# Mutating a nanobody against a Flavobacteriaceae DUF2147 protein

The starting design was a 119-residue nanobody set against several strands and neighbouring loops of a DUF2147 domain-containing protein from Flavobacteriaceae. All structures and binding effects here were computed rather than measured, and may be mistaken.

Target: MKKNITLLLLFFTLSISAQDIFGKWQTINNKGEEKSIVKIYEENGVVYGKIIKINDQSKVNALCTECEGDNYNKPILGLVIIKDAVKDGEYYKHGTILDPQNGNTYKLRLALNEKGQLQVRGYLGFIYSTQYWEKVK

Starting nanobody: QVKLQESGGGLVQPGESLTLSCAVSVRIDPSISVGWYRQAPGKQREMVASIIYDGRTFYLDSVKGRFTVSRDNTKNTVKLQMNSLKPEDTAIYYCNAAVLRDLRARDYWGQGTQVTVSS

Computed backbone of the complex, before any changes:
């Protein structure tokens, strides 16, 4: 009886921690178009993001022809586009985001907003652009 | 799809002043940096001054204290006040907009305006 009550309390606390940035996110561009699903995960305190689905079926076999180095000509499906981000206060920073369409890499800032959307901000110098991604079940 | 229109160039004597103006076809927001570049005959184009959405400015060392970049958000214009002009400032001056949208960087350029400081 006592162990079952303790397990119930642990389940409630685990539910609260599930609101971090990790999991599957539907990417949405500034025109409101759904482009891909990205899985955001952590390995040893370092955050990565991998494309696990491409919404446009005609592009599921697309290659990163503009990518450099080890990513050159890799399939875009399965590509790790978020690398090396770490928690820094309320944000995840110090990493990069790759745009597989142009092969360019940008400084990255990730945060959850009050609506449970993932704010994804890429920087080029002092200017930036922001997308808001939606959680996927 | 950003259009830029420069004005205000001309011929001046050393020590005189000019104001360049750049009309920008879009509202300046955090995705946009507006700058002035110049190219003298036989030289590479160089950044002279720039301004970003929050009002921060950046200058080429050789123009600091003489040139001031500013913007007027109500008119969507960016101005370059050029004081204490020297013959070395003779160049074609270009307005540039650097834009980052959906992780795509684009540069837009005006046609340029000639500044000539007599020697």
């Amino acid at each position: 009886m006592k162990k079952n009550i303790t397990l119930l309390l642990l389940f409630f606390t685990l539910s609260i921690s599930a609101q971090d940035i990790f999991g599957k996110w539907q990417t949405i561009n500034n025109k409101g178009e759904e482009k891909s699903i990205v899985k955001i995960y952590e390995e040893n305190g370092v955050v990565y993001g991998k494309i696990i689905k491409i919404n446009d079926q005609s592009k599921v076999n697309a290659l990163c022809t503009e990518c450099e180095g080890d990513n050159y000509n890799k399939p875009i499906l399965g590509l790790v586009i978020i690398k090396d981000a770490v928690k820094d206060g309320e944000y995840y920073k110090h990493g990069t985001i790759l745009d597989p369409q142009n092969g360019n890499t940008y400084k990255l800032r990730l945060a959850l907003n009050e609506k449970g959307q993932l704010q994804v901000r890429g920087y080029l110098g002092f200017i930036y652009s922001t997308q808001y991604w939606e959680k996927v079940k | 799809q950003v259009k830029l229109q420069e004005s205000g160039g001309g011929l001046v004597q050393p020590g005189e002043s000019l104001t360049l103006s750049c009309a920008v076809s879009v509202r300046i927001d955090p995705s946009i940096s507006v700058g002035w570049y110049r190219q003298a005959p036989g030289k590479q184009r160089e950044m002279v001054a720039s301004i970003i959405y929050d009002g921060r400015t950046f200058y080429l060392d050789s123009v600091k204290g003489r040139f001031t970049v500013s913007r007027d958000n109500t008119k969507n214009t960016v101005k370059l006040q050029m004081n204490s002009l020297k013959p070395e400032d003779t160049a074609i001056y270009y307005c540039n907009a650097a834009v980052l949208r959906d992780l795509r960087a684009r540069d837009y350029w005006g046609q340029g305006t000639q500044v000539t400081v007599s020697s």

Numbering is sequential along each chain, not by an antibody scheme. The nanobody's CDR1 and CDR2 gathered around target Phe126 and Tyr128, while CDR3 lay across the strands and reached the loop bearing target Asn30. Each round mutated the incumbent, the best nanobody so far, and was compared with it.

## Round 1: Pro30 to Ser

Pro30, in CDR1, packed against target Tyr128 and shared a backbone hydrogen bond with it. With Ser here, binding was predicted to be far poorer. No reliable pose emerged, perhaps because proline's ring had held the backbone in position for that bond.

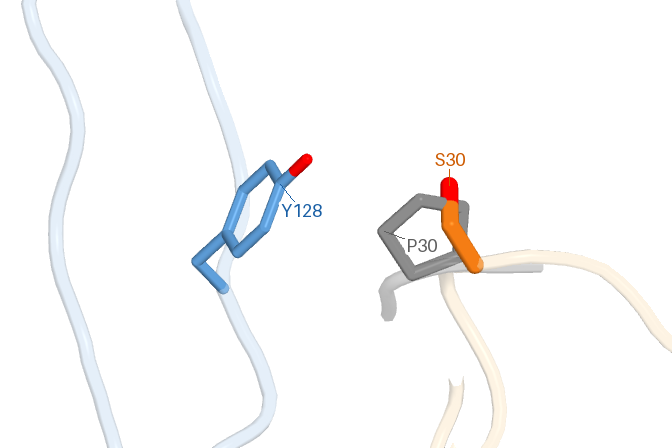
Pro30 to Ser overlaid on the earlier pose near target Tyr128, with the old side chain gray, the new orange and target residues blue. In every panel, a dashed line is a polar contact in that particular model; the text follows the consensus of the predictions, so the two can differ.

## Round 2: Ile52 to Val and Ala105 to Pro

Ile52, in CDR2, rested on target Phe126; Ala105, in CDR3, grazed target Tyr106 and Leu124. Following both mutations, the nanobody was predicted to bind much more weakly. It could not be placed with confidence, and this round could not apportion the blame.

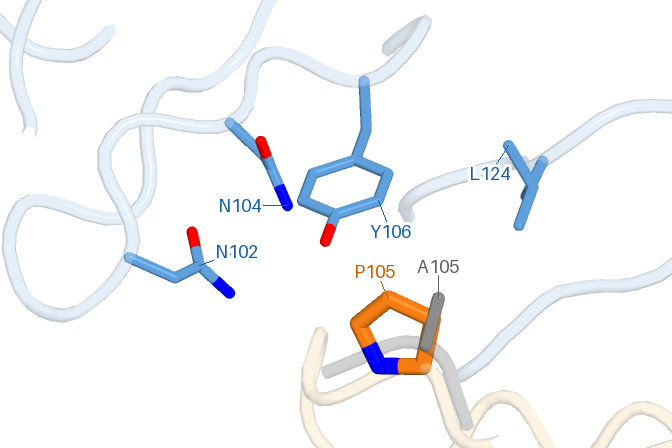
Ala105 to Pro overlaid on the earlier pose near target Tyr106 and Leu124.

## Round 3: Arg104 to Ser

Arg104, in CDR3, only brushed target Asp99, Gln101, Asn102 and Tyr106. The modelled complex was about equally stable with Ser, which still skimmed the latter two. The long, charged side chain apparently contributed little.

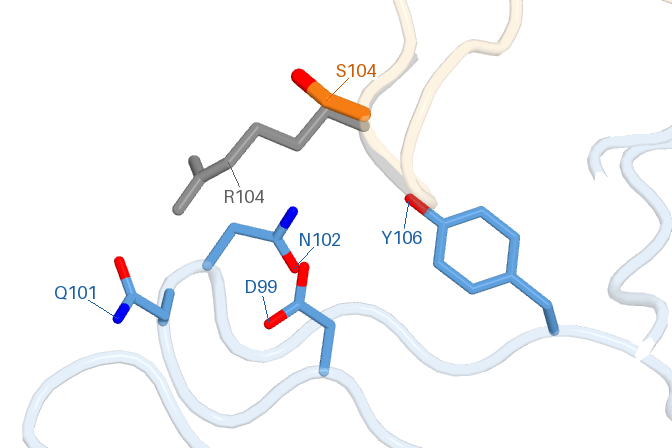
Arg104 to Ser beside target Asp99, Gln101, Asn102 and Tyr106.

## Round 4: Pro30 to Ser and Ile52 to Val

Pro30 lay against target Tyr128, and Ile52 against target Phe126. This variant was computed to bind far more weakly than the incumbent, and its placement was uncertain. Ser30 alone had done as badly, so Val52's effect remained unknown.

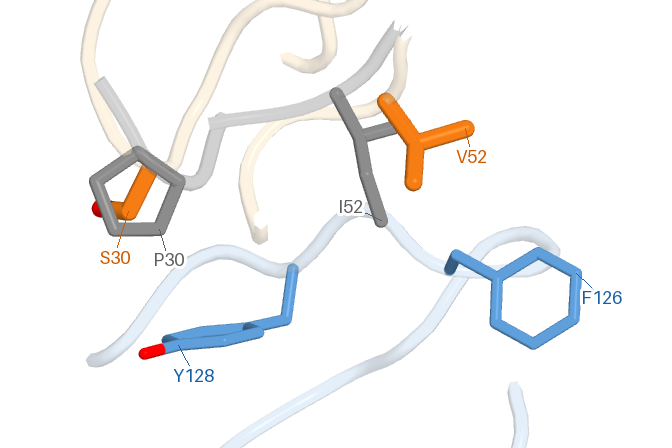
Pro30 to Ser and Ile52 to Val overlaid on the earlier pose near target Phe126 and Tyr128.

## Round 5: Leu100 to Tyr

Leu100, in CDR3, nestled among target Tyr106, Tyr123, Leu124, Ile127, Tyr128 and Ser129. With Tyr, expected binding was much poorer, and no convincing pose was found. A larger ring with a polar hydroxyl may have fitted this mostly hydrophobic patch badly, given how the loop then sat.

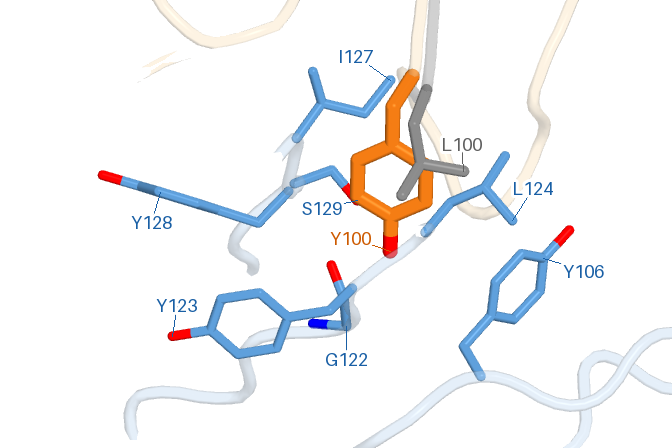
Leu100 to Tyr overlaid on the earlier pose among target Tyr106, Leu124, Ile127 and Tyr128.

## Round 6: Pro30 to Ile

Pro30 supplied both packing and a backbone bond to target Tyr128. Following mutation to Ile, the nanobody was predicted to bind far more weakly, without a dependable pose. Neither a polar nor a hydrophobic replacement had served, suggesting that proline's backbone constraint mattered.

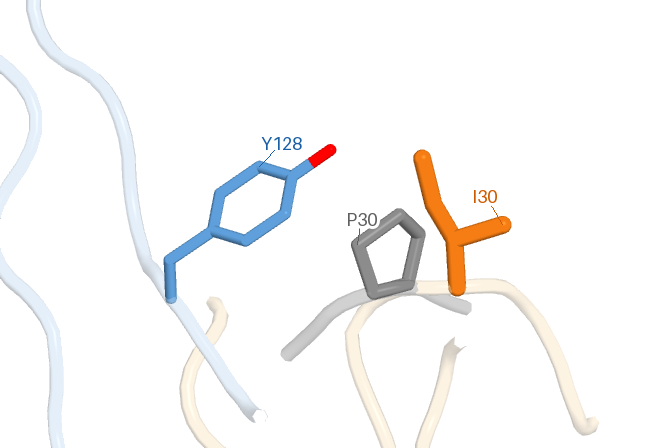
Pro30 to Ile overlaid on the earlier pose near target Tyr128.

## Round 7: Asp102 to Asn

Asp102, in CDR3, packed against target Asn29 and Asn30 and hydrogen-bonded to target Asn30 and Gln131. With Asn, the complex was predicted to be less stable.

Asn102 of the nanobody kept the packing and the bond to target Asn30's backbone. It lost the Gln131 bond, and its own backbone switched from target Asn30 to Ser129. A carboxylate, which accepts hydrogen bonds at both oxygens, probably suited these partners better than an amide.

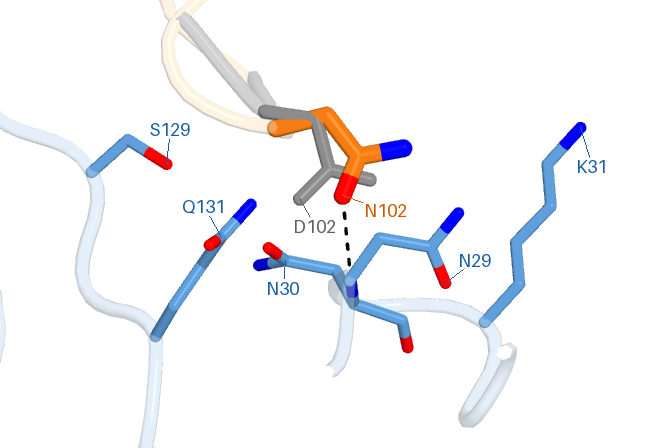
Asp102 to Asn beside target Asn29, Asn30, Ser129 and Gln131.

## Round 8: Arg56 to Gly

Arg56, in CDR2, leaned on target Phe126. The Gly variant was computed to bind much more weakly than the incumbent and gave no trustworthy pose. Removing the side chain probably uncovered the aromatic ring, and may also have loosened the loop.

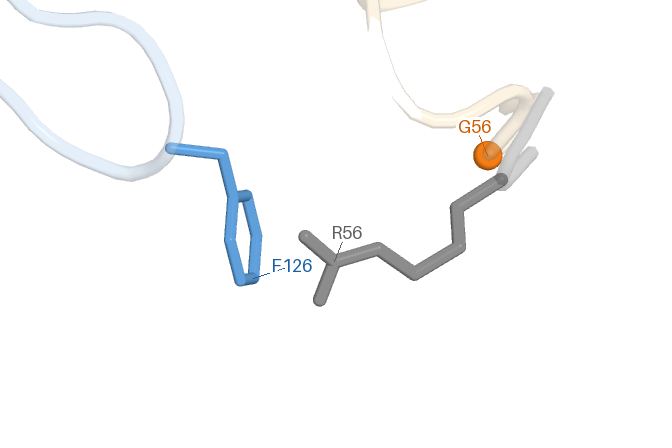
Arg56 to Gly beside target Phe126.

## Round 9: Tyr53 to Val

Tyr53, also in CDR2, packed against target Tyr128. With Val, predicted binding was comparable. Val made no lasting contact with the target, so this aromatic pairing seemed dispensable. The starting design remained the incumbent.

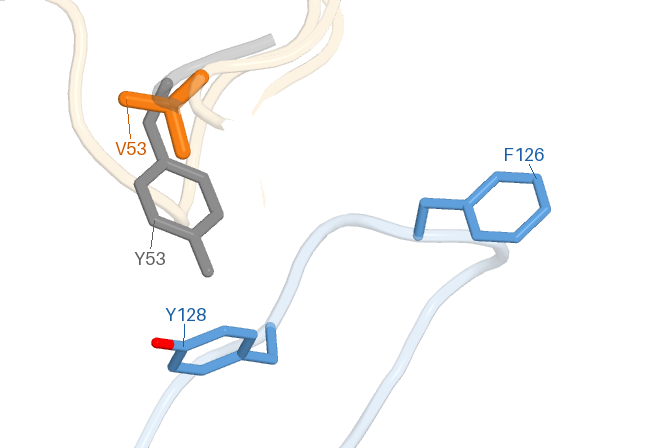
Tyr53 to Val beside target Phe126 and Tyr128.

## Round 10: Ser33 to Glu and Arg104 to Ser

Ser33, in CDR1, grazed target Ile127, and Arg104 lay loosely by target Asn102 and its neighbours. Following both mutations, the nanobody was predicted to bind more strongly and became the incumbent.

Ser104 now hydrogen-bonded to target Asn102, while Glu33 still only grazed Ile127. Since Ser104 alone had been neutral, the gain probably required Glu33, by itself or in combination; its contacts did not show why.

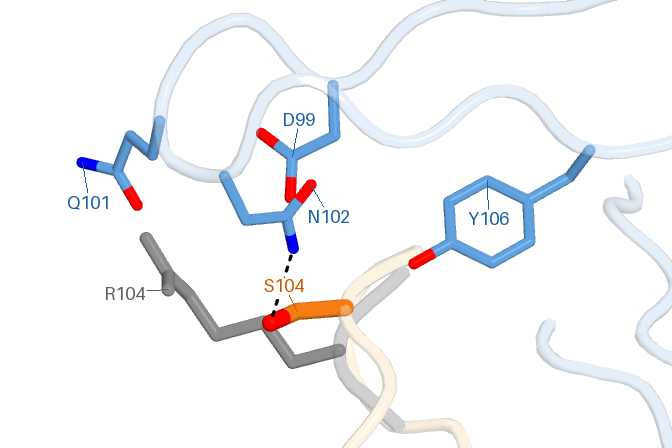
Arg104 to Ser beside target Asp99, Gln101, Asn102 and Tyr106.

## Round 11: Leu100 to Phe

Leu100 still occupied the patch around target Tyr106, Leu124 and Ile127. With Phe, the modelled complex was far less stable and had no well-defined pose. Phe lacks tyrosine's hydroxyl, so ring bulk in this setting seemed the likelier difficulty.

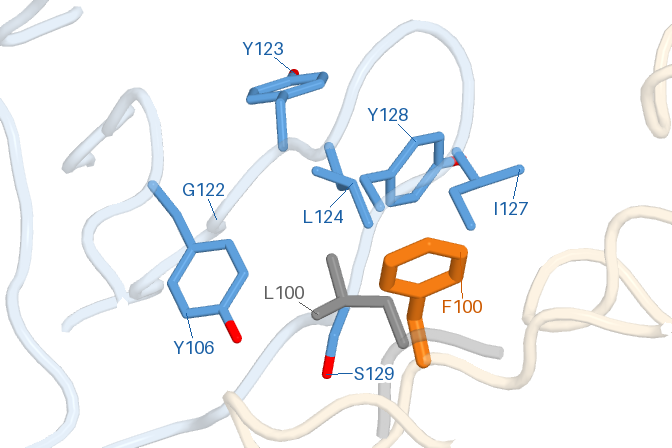
Leu100 to Phe overlaid on the earlier pose among target Tyr106, Leu124, Ile127 and Tyr128.

## Round 12: Arg101 to Pro

Arg101, in CDR3, made only glancing contact with target Asn30 and Ser129. The Pro variant was predicted to bind far more weakly than the incumbent and could not be reliably placed. Such slight contacts hardly explained this; proline may have distorted the backbone between the nanobody's Leu100 and Asp102.

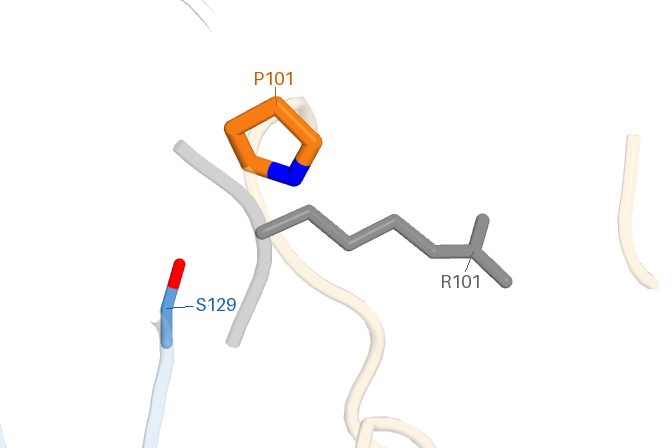
Arg101 to Pro overlaid on the earlier pose near target Ser129.

## Round 13: Ala105 to Pro

In the incumbent, Ala105 packed against target Tyr106 and bonded to it through its backbone. With Pro, expected binding was much poorer, and no credible pose appeared. Proline's restricted backbone probably conflicted with CDR3's shape, which could also account for round 2.

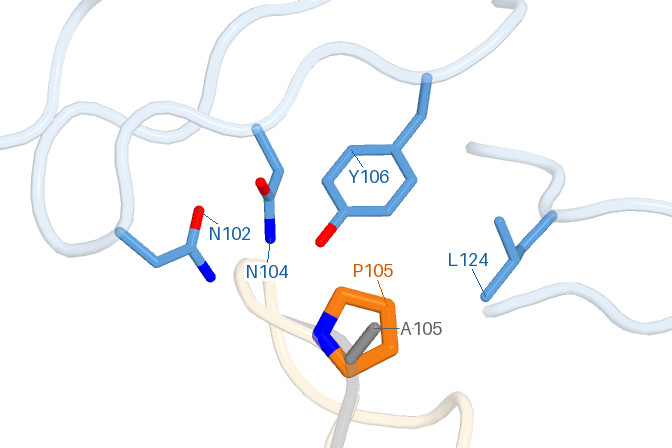
Ala105 to Pro overlaid on the earlier pose near target Tyr106 and Leu124.

## Round 14: Ile32 to Glu and Leu103 to Arg

Ile32, in CDR1, brushed target Ile127. Leu103, in CDR3, packed against target Ile97, with a backbone bond to target Tyr106. Following both mutations, the nanobody was predicted to bind far more weakly, and its pose was unresolved. Each put a charge beside a hydrophobic residue, so either could have been responsible.

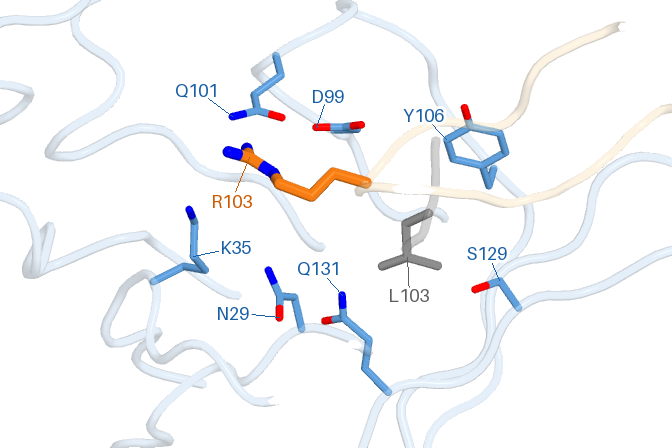
Leu103 to Arg overlaid on the earlier pose near target Asp99, Tyr106 and Ser129.

## Round 15: Ala105 to Arg

Ala105 touched target Tyr106 through packing and a backbone bond. With Arg, the complex was predicted to be more stable, and the mutation was kept.

Arg105 gave up those contacts and packed against target Leu124, plausibly using its long aliphatic stem. The loop seemed to resettle: Leu103 gained packing on target Gly122 and a backbone bond to target Ser129, while Leu100 left target Tyr106 and Asp102 lost a backbone bond to Ser129.

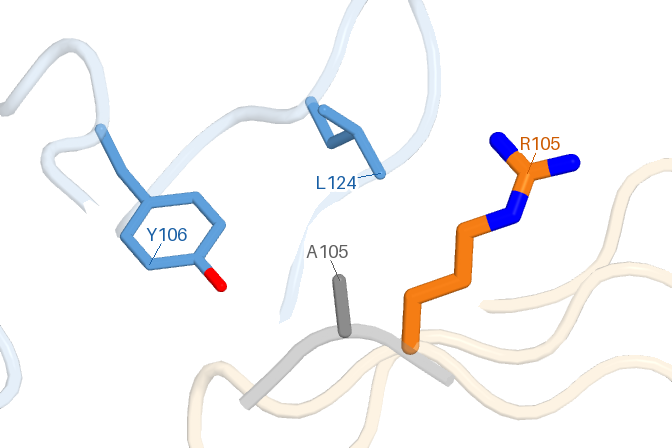
Ala105 to Arg beside target Tyr106 and Leu124.

## Round 16: Leu100 to Phe

Leu100 now touched target Leu124, Ile127, Tyr128 and Ser129. The Phe variant was computed to bind more strongly than the incumbent and replaced it.

Phe100 kept those contacts and also reached target Tyr106 and Tyr123. Glu33 settled onto target Ile127 and Asp102 regained its bond to target Ser129, although Leu103 left target Gly122. The only sequence difference from round 11 was Arg105, which may have shifted the loop enough to admit the ring.

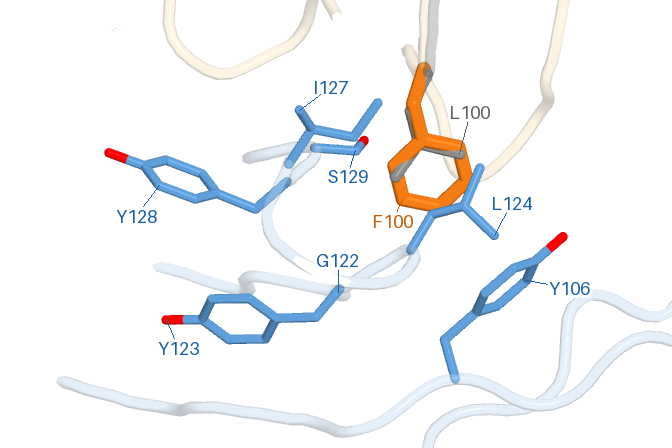
Leu100 to Phe among target Tyr106, Tyr123, Leu124, Ile127 and Tyr128.

## The final design

The best design carried Ser33 to Glu, Leu100 to Phe, Arg104 to Ser and Ala105 to Arg. It had a confidently modelled interface and was predicted to bind far better than the start.

Final nanobody: QVKLQESGGGLVQPGESLTLSCAVSVRIDPSIEVGWYRQAPGKQREMVASIIYDGRTFYLDSVKGRFTVSRDNTKNTVKLQMNSLKPEDTAIYYCNAAVFRDLSRRDYWGQGTQVTVSS

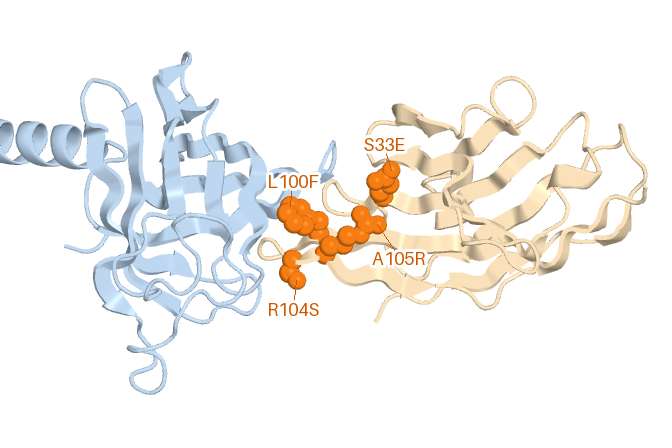
The final complex, target pale blue and nanobody pale orange, with side chains that differ from the start as orange spheres.

## What this target wants

The predictions favored a hydrophobic residue at nanobody position 100, in the patch around target Tyr106, Leu124 and Ile127. Phe surpassed Leu there only once Arg105 was present. They also favored Pro30 against target Tyr128, Arg56 over target Phe126, and Asp102 bonding to target Asn30 and Gln131. Glu33 and Ser104 helped as a pair, while position 53 tolerated a smaller side chain.

Ile52 and Phe58 on target Phe126, and Leu103 on target Ile97, completed the nanobody's hydrophobic contacts, though none was tested alone. The predictions argued against replacing Pro30, stripping the side chain at 56, neutralizing Asp102, introducing proline at 101 or 105, and charging 32 and 103 together.